An arginine sits almost at the very end of the bacterial competence protein ComA, a long, positively charged side chain on a terminal loop. It marked one edge of the site for this nanobody design, which also took in a helix bearing tyrosine, leucine and alanine, several strands, and a proline near the N-terminus.

The target sequence was: MTTERMPVGQFPGFLGIESVAIDDDKVVAELPIRGEHFAPNGFVHAAVLVGLADTLCGYGCLASLPEGATGFTTVELKTNFLGAAREGTLTATAVPVHRGRSTQLWDATVTAADGRTVAVFRCTQLVLWPRG

The starting nanobody, numbered sequentially along its chain, was: QVQLVESGGGMVQPGGSLRLSCAASGFEIVFFGMSWVRRAPGKGPEWVSTIGPLLGKTSYAESVEGRFTISRDNAKNTLYLQMNSLKPEDTALYYCAKQSQYDPDKLYDYWGQGTQVTVSS

Predicted complex (target, then binder):
């Protein structure tokens, strides 16, 4: 695993995603929890967990594009929330399930600082090809 | 606004070397496929090399493999082409191009102005 220096800005930078490590088979990153992440109920907003997981899966797909493909777009994502998070640093890991010519499927798990899994995530991405 | 500005072209003798640069603004090159494409006098565009997003996997046209090296500096948002062992047939206007991720009608959605490379005795 190699930690890539990622540019700040855009939505991942807005969320505060950091310490991104990428190789062909895995993407890992951290998200230090801060005040802007909270829902009114006092826990990290579900959408923050989705944003972290989706970002990592997107990076995985982008790094795994087959030769000749130029990008991807997300077709579907689903998250099951298994716990709440309030403090510390979230860790997320994305791994591929399927990497085809037309589609990719990636799973991600989000873990709270105490080691509990707080979300499991799967997305389907459509691989984009230039017209012949 | 997306902008690509090439530099580093010039005249060299056969066997010489040049390093081309492409300064990018308005987007972050690390997230896109970036290519060098050249146009020789009287010919259409010829793909030279591509560096892929994130992990930066590279590919080269057969005519330049082993002699040219594509690279990038993500902190400077700049693409490079190191050209070694230059031959007269490498004489061309060299363009930096950004791959389109979402427009199927265009492989490249933005181009620079080009930088001239001339290899002659």
């Amino acid at each position: 695993m190699t930690t890539e220096r990622m540019p700040v800005g855009q939505f991942p930078g807005f969320l505060g995603i950091e310490s991104v490590a990428i190789d062909d088979d895995k993407v890992v990153a951290e998200l230090p929890i801060r005040g802007e992440h909270f829902a009114p109920n006092g826990f990290v907003h579900a959408a923050v967990l989705v944003g972290l997981a989706d970002t990592l899966c997107g990076y995985g797909c982008l790094a795994s594009l087959p030769e000749g493909a130029t990008g991807f777009t997300t077709v579907e994502l689903k998250t099951n929330f298994l716990g709440a998070a309030r403090e510390g640093t979230l860790t997320a890991t994305a791994v591929p399930v399927h990497r085809g010519r037309s589609t990719q499927l990636w799973d991600a798990t989000v873990t709270a600082a105490d080691g509990r899994t707080v979300a499991v995530f799967r997305c389907t991405q459509l691989v984009l090809w230039p017209r012949g | 606004q997306v902008q690509l500005v090439e530099s580093g072209g010039g005249m060299v003798q056969p066997g010489g070397s040049l390093r081309l640069s492409c300064a990018a603004s308005g987007f972050e090159i690390v997230f896109f496929g970036m290519s060098w494409v050249r146009r020789a006098p009287g010919k259409g565009p010829e793909w030279v090399s591509t560096i892929g997003p994130l992990l930066g996997k590279t590919s080269y046209a057969e005519s330049v493999e082993g002699r040219f090296t594509i690279s990038r500096d993500n902190a400077k948002n700049t693409l490079y082409l190191q050209m070694n062992s230059l031959k007269p047939e490498d004489t061309a206007l060299y363009y930096c191009a950004k791959q389109s991720q979402y427009d199927p009608d265009k492989l490249y959605d933005y181009w620079g102005q080009g930088t001239q490379v001339t290899v002659s005795s």

Every structure and outcome here is a computed prediction, untested by experiment.

At the start, the binder's CDR1 loop lay against target Pro7 and the helix, while CDR2 covered the helix and target residues 22 to 24. CDR3 stretched from target Thr70 to that arginine, Arg131. This design was the current lead, and swaps were carried forward only when they improved on it.

The V30F, S100L, P104D variant was predicted to reduce affinity sharply. Binder Val30 had rested on target Pro7, Ser100 had made a backbone hydrogen bond to target Thr70, and Pro104 had paired its backbone with that of target Arg131. The variant could not be placed reliably, so no single swap could be blamed.

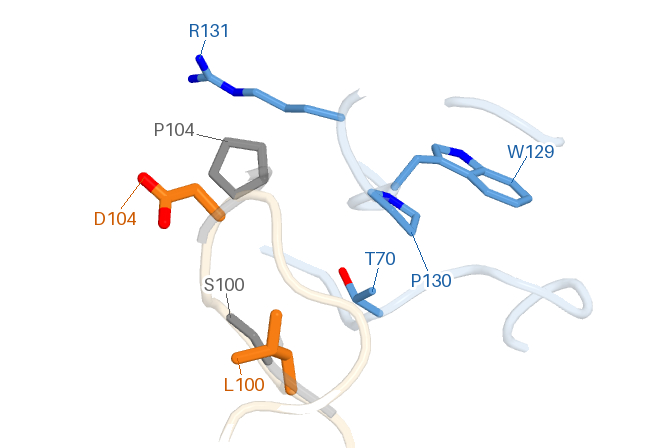
P104D and S100L near target Thr70 and Arg131, with old side chains gray, new ones orange and target residues blue. These views use one predicted model apiece and draw its polar contacts as dashes; some don't hold up in repeat predictions, and the text doesn't count them.

K57V, Q101I and D105I together were a large loss for predicted binding. The binder gave up two salt bridges, Lys57 to target Asp24 and Asp105 to target Arg131, along with a glutamine lying against target Thr70 and Gly71. Hydrocarbon side chains cannot pair with charges, which may have mattered, but no dependable complex emerged.

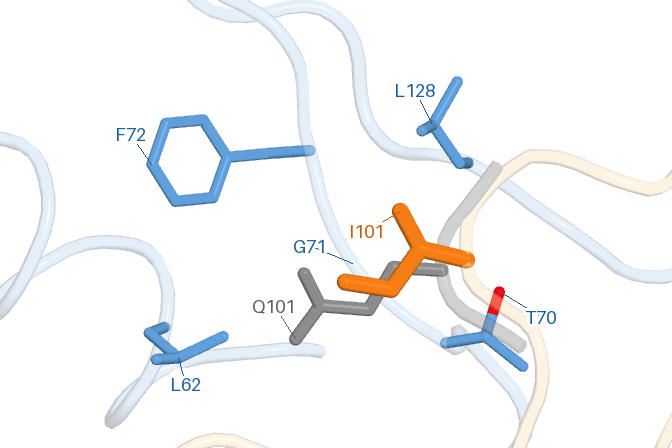
Q101I among target Thr70, Gly71, Phe72 and Leu128.

The modelled affinity with S100A and L107G trailed far behind that of the current lead. Binder Leu107 had leaned on target Pro130, and glycine has no side chain to offer there. Alanine could in principle keep the backbone bond to target Thr70, though the binding geometry was too uncertain to tell.

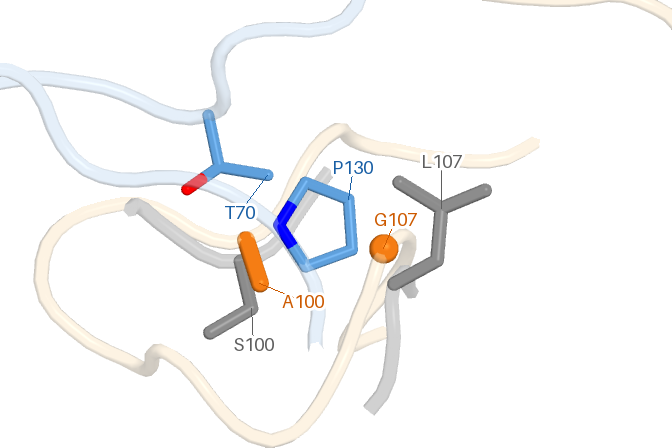
L107G and S100A with target Thr70 and Pro130.

The Q101M, P104L variant was computed to be roughly affinity-neutral. Binder Met101 kept glutamine's contact with target Gly71 but let go of Thr70. Binder Leu104 preserved the backbone bond and packing with target Arg131 and also reached Leu128, without any clear net benefit.

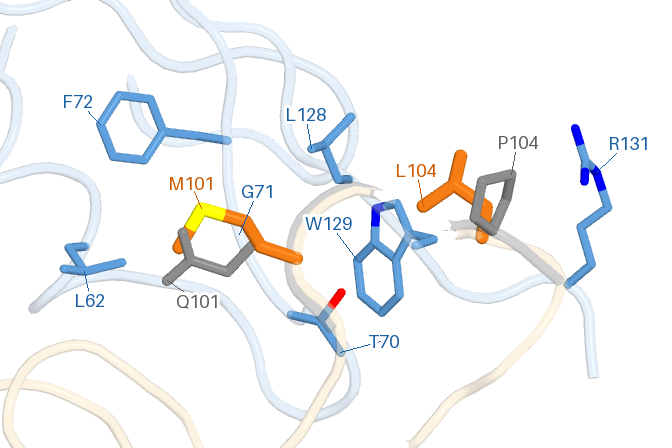
P104L and Q101M beside target Thr70, Gly71, Leu128 and Arg131.

P104Y alone was a loss for predicted binding. Like leucine, the tyrosine held on to target Arg131 and added a contact with Leu128, so the contacts did not explain the drop. The bulky ring may simply have been harder to accommodate.

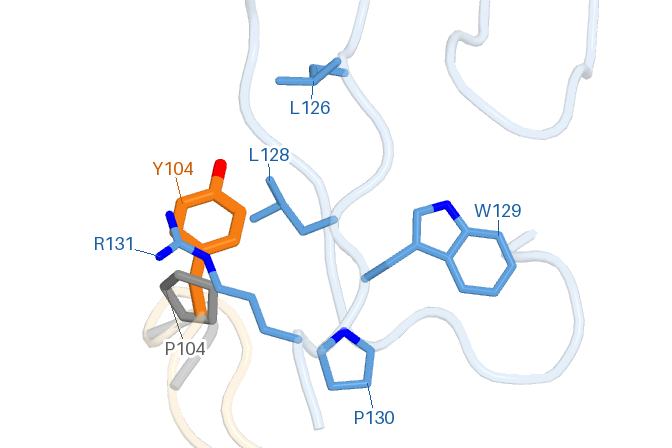
P104Y beside target Leu128, Trp129, Pro130 and Arg131.

With P53L and K57T, expected affinity fell far short of the current lead's. Binder Pro53 had sat on target Leu62, and Lys57 had paired with target Asp24. Leucine relaxes proline's backbone restraint and threonine carries no charge, so either could have hurt, but there was no trustworthy structure to consult.

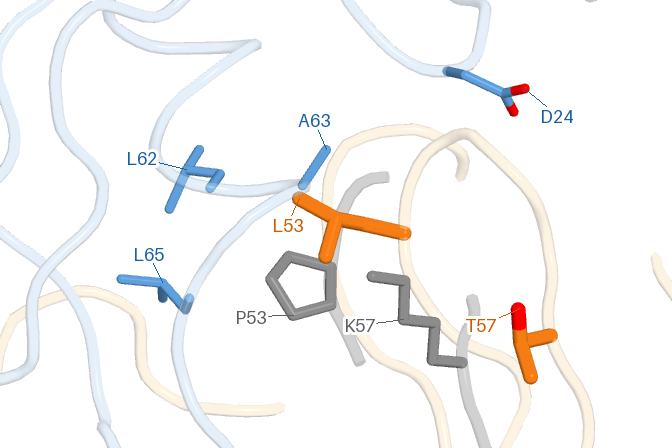
P53L and K57T near target Asp24, Leu62 and Ala63.

P104L on its own was an essentially affinity-neutral change in the prediction. The leucine retained proline's contacts with target Arg131 and gained Leu128 and Pro130, while binder Leu107 lost its hold on that same proline. Some of the new packing apparently just replaced a neighbour's.

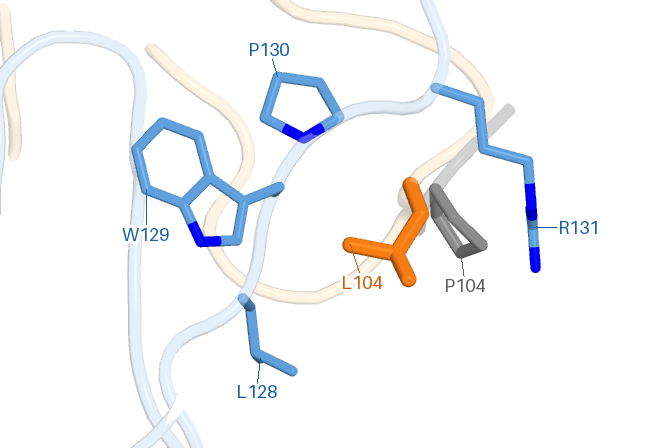
P104L alongside target Leu128, Pro130 and Arg131.

S59M, S100R and D105S were a loss for modelled binding. Binder Met59 settled against target Glu67, which serine had only grazed, and Arg100 kept the backbone bond to target Thr70, but Ser105 could not maintain the salt bridge to target Arg131. Elsewhere, binder Asn74 bonded to target Glu4, Pro104 reached target Pro130, and Phe31 left target Leu62. The missing charge pair plausibly outweighed the additions, though it was not tested separately.

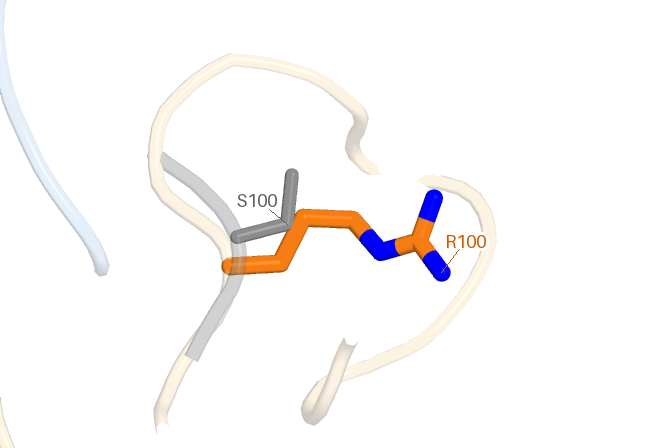
S100R, with no target residue close enough to be drawn.

The predicted affinity conferred by E28F and Q101V exceeded that of the current lead. Binder Glu28 had hardly reached target Pro7, whereas Phe28 lay across Pro7, Gly9 and Gln10. The shorter Val101 only brushed target Thr70 and Gly71, where glutamine had packed, and binder Phe31 lost target Leu62. Aromatic rings stack well on proline, making Phe28 an appealing but unisolated explanation. Both swaps were carried forward.

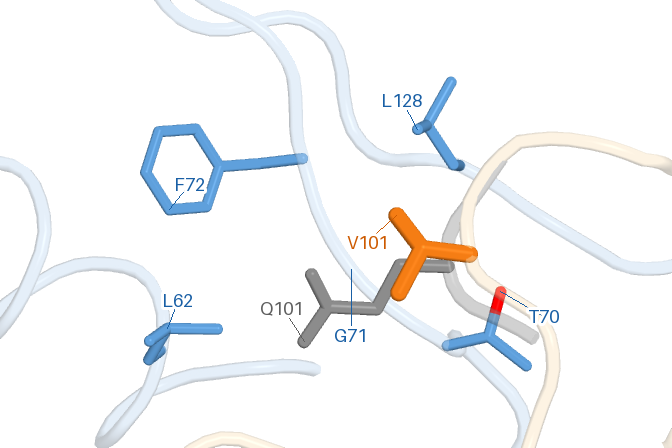
Q101V among target Thr70, Gly71, Phe72 and Leu128.

The P104Q variant was predicted to enhance affinity. Glutamine kept proline's backbone bond and packing with target Arg131, then added packing against Trp129 and a hydrogen bond to its backbone. Binder Val101 also closed in on target Gly71. An amide can satisfy an exposed backbone group, which may be why it helped where the extra packing of leucine and tyrosine had not. Gln104 joined the current lead.

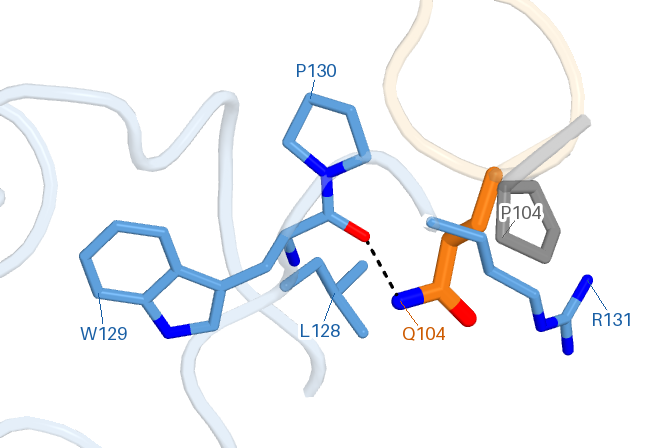
P104Q beside target Trp129, Pro130 and Arg131.

Q99E was about binding-neutral in the model. Glutamate rested on target Thr70 just as glutamine had. Farther away, binder Phe28 and Phe31 gained target Gly9, Val30 and Phe31 lost target Pro7, and Lys57 lost its bridge to target Asp24, hinting that this bridge was not indispensable. The swap was left behind.

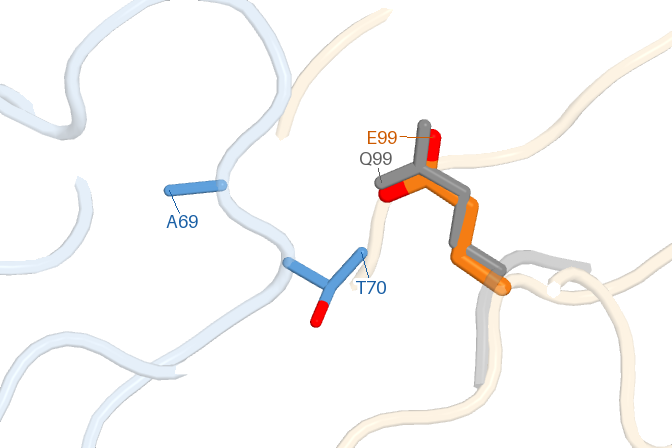
Q99E next to target Ala69 and Thr70.

Computed affinity with F28L, F31Y and P53W lagged far behind the current lead's. Binder Phe28 had covered target Pro7, Phe31 had nestled among target Met6, Pro7 and Tyr59, and Pro53 had touched target Leu62. An added hydroxyl and a large indole might have crowded this hydrophobic patch, but no convincing arrangement was found.

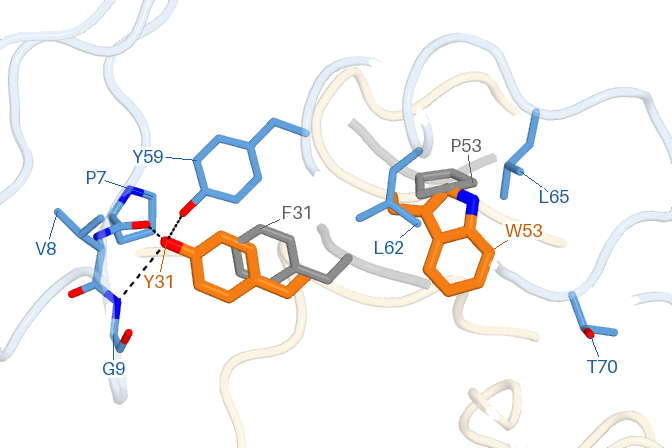
F31Y and P53W near target Pro7, Tyr59 and Leu62.

The F28D, Q99M, Q104L variant was predicted to reduce affinity. Binder Asp28 still met target Pro7, although a carboxylate is a poorer match for that ring, and Met99 only skimmed target Thr70. Binder Leu104 kept target Arg131 but lost Trp129, and Val101 slipped off target Gly71. Losing the glutamine's hydrogen bond probably contributed, given the single swaps at 104.

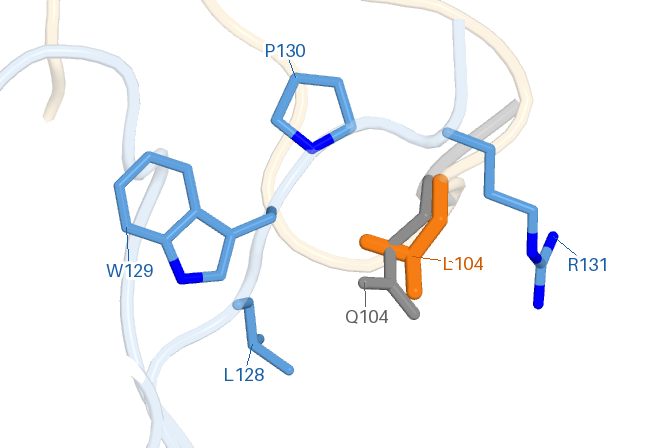
Q104L beside target Trp129, Pro130 and Arg131.

L54G was a heavy loss for predicted binding. Binder Leu54 had filled the space among target Ile22, Tyr59, Leu62 and Ala63. Glycine scarcely reached Ala63, and the nanobody adopted a different pose. This single swap suggested that a hydrophobic side chain here anchored the binder, although glycine's flexibility may also have counted.

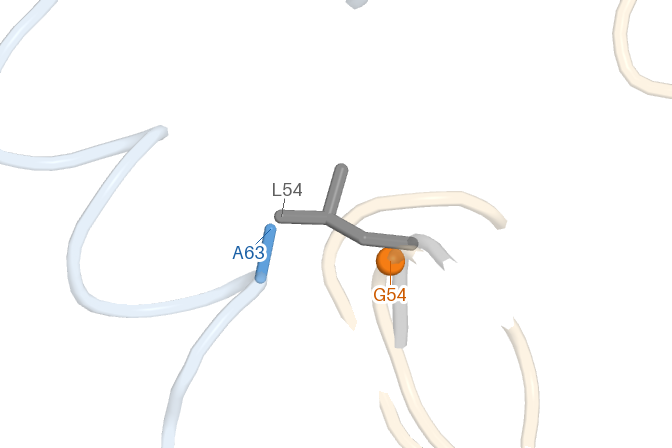
L54G near target Ala63, with the old binder laid onto the new pose.

The expected affinity with F31I and L55M was far below that of the current lead. Binder Phe31 had contacted target Met6, Pro7 and Tyr59, while Leu55 had spanned target Ile22, Asp23, Asp24 and Ala63. The new complex could not be modelled with confidence. Both replacements were hydrophobic, so shape seemed to matter at one position or both.

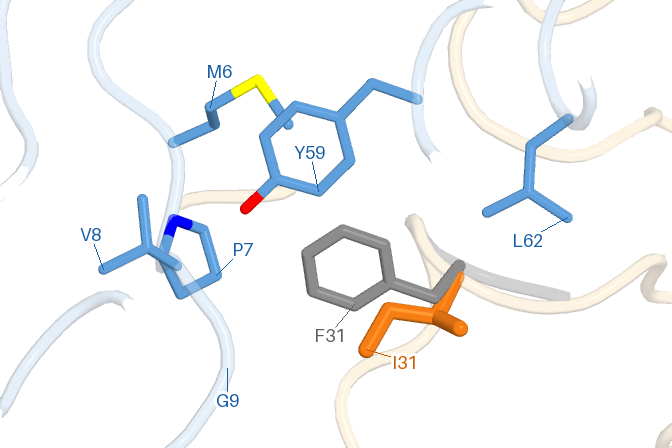
F31I near target Met6, Pro7 and Tyr59, with the variant laid onto the earlier design's pose.

The V30I, L55Y variant was strongly affinity-reducing in the prediction. Binder Ile30 made only glancing contact with target Pro7, where valine had packed. Binder Tyr55 kept target Ile22 and found Thr2, but abandoned Asp23, Asp24 and Ala63. Binder Lys57 lost its bonds to target Asp24 and the Ala63 backbone, and Val101 left target Gly71. The tyrosine may have been too large for leucine's niche.

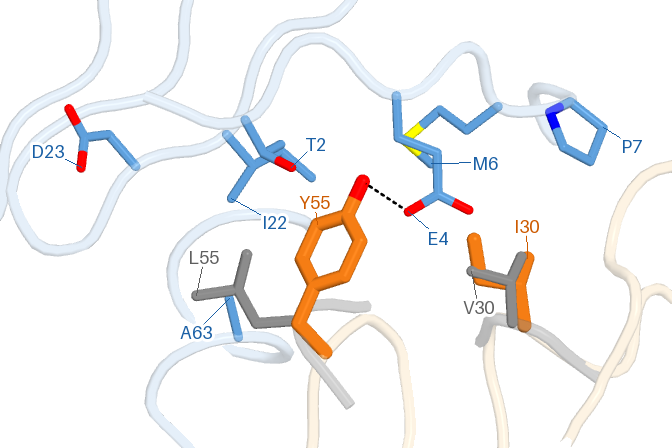
L55Y and V30I with target Thr2, Pro7, Ile22 and Ala63.

V30I, G52R and L54V together were a gain for predicted binding. This time binder Ile30 extended valine's contact with target Pro7 to Glu4 and Met6. Binder Arg52 hydrogen-bonded to the backbone of target Leu65, where glycine had made no steady contact. Binder Val54 lost target Tyr59 but retained Ile22, Leu62 and Ala63, apparently enough of the anchor, and Lys57 lost its bond to the target Ala63 backbone. The credit could not be divided, and all three were kept.

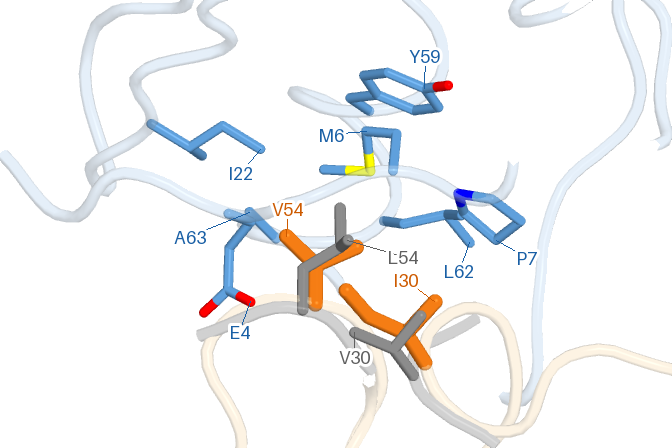
L54V and V30I with target Met6, Pro7, Ile22, Leu62 and Ala63.

That variant was the best design overall, carrying E28F, V30I, G52R, L54V, Q101V and P104Q. It was predicted to bind far better than the starting nanobody, with a confidently modelled interface.

Its sequence was: QVQLVESGGGMVQPGGSLRLSCAASGFFIIFFGMSWVRRAPGKGPEWVSTIRPVLGKTSYAESVEGRFTISRDNAKNTLYLQMNSLKPEDTALYYCAKQSVYDQDKLYDYWGQGTQVTVSS

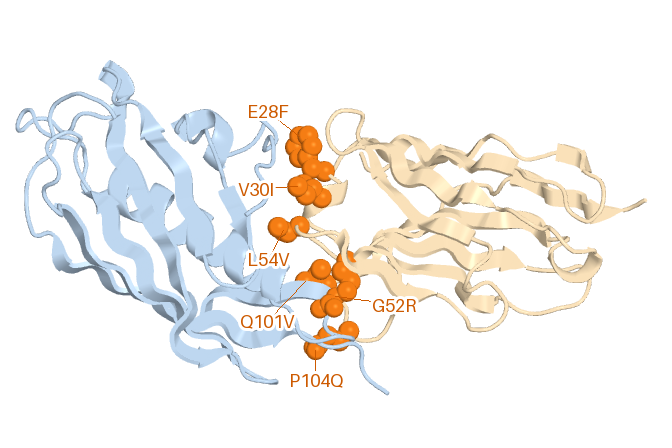
The whole final complex, with the target pale blue, the binder pale orange and side chains that differ from the start as orange spheres.

The predictions favored a well-fitted hydrophobic centre. Binder Phe28, Ile30 and Phe31 gathered around target Pro7, while binder Pro53, a branched aliphatic residue at 54, and Leu55 covered target Ile22, Leu62 and Ala63. Around that centre, they favored polar groups able to reach the target's backbone, most clearly binder Gln104 at target Trp129, and possibly Arg52 at target Leu65. The best design also kept binder Ser100's backbone bond to target Thr70 and the salt bridges from binder Lys57 and Asp105 to target Asp24 and Arg131.

The clearest things to avoid in the binder were glycine at 54 and tyrosine at 104. Combined swaps argued more tentatively against reshaping 31, 53 or 55, stripping the side chain from 107, or removing the charge at 105. Along the target's tail, the predictions favored a well-placed hydrogen bond over added hydrophobic bulk.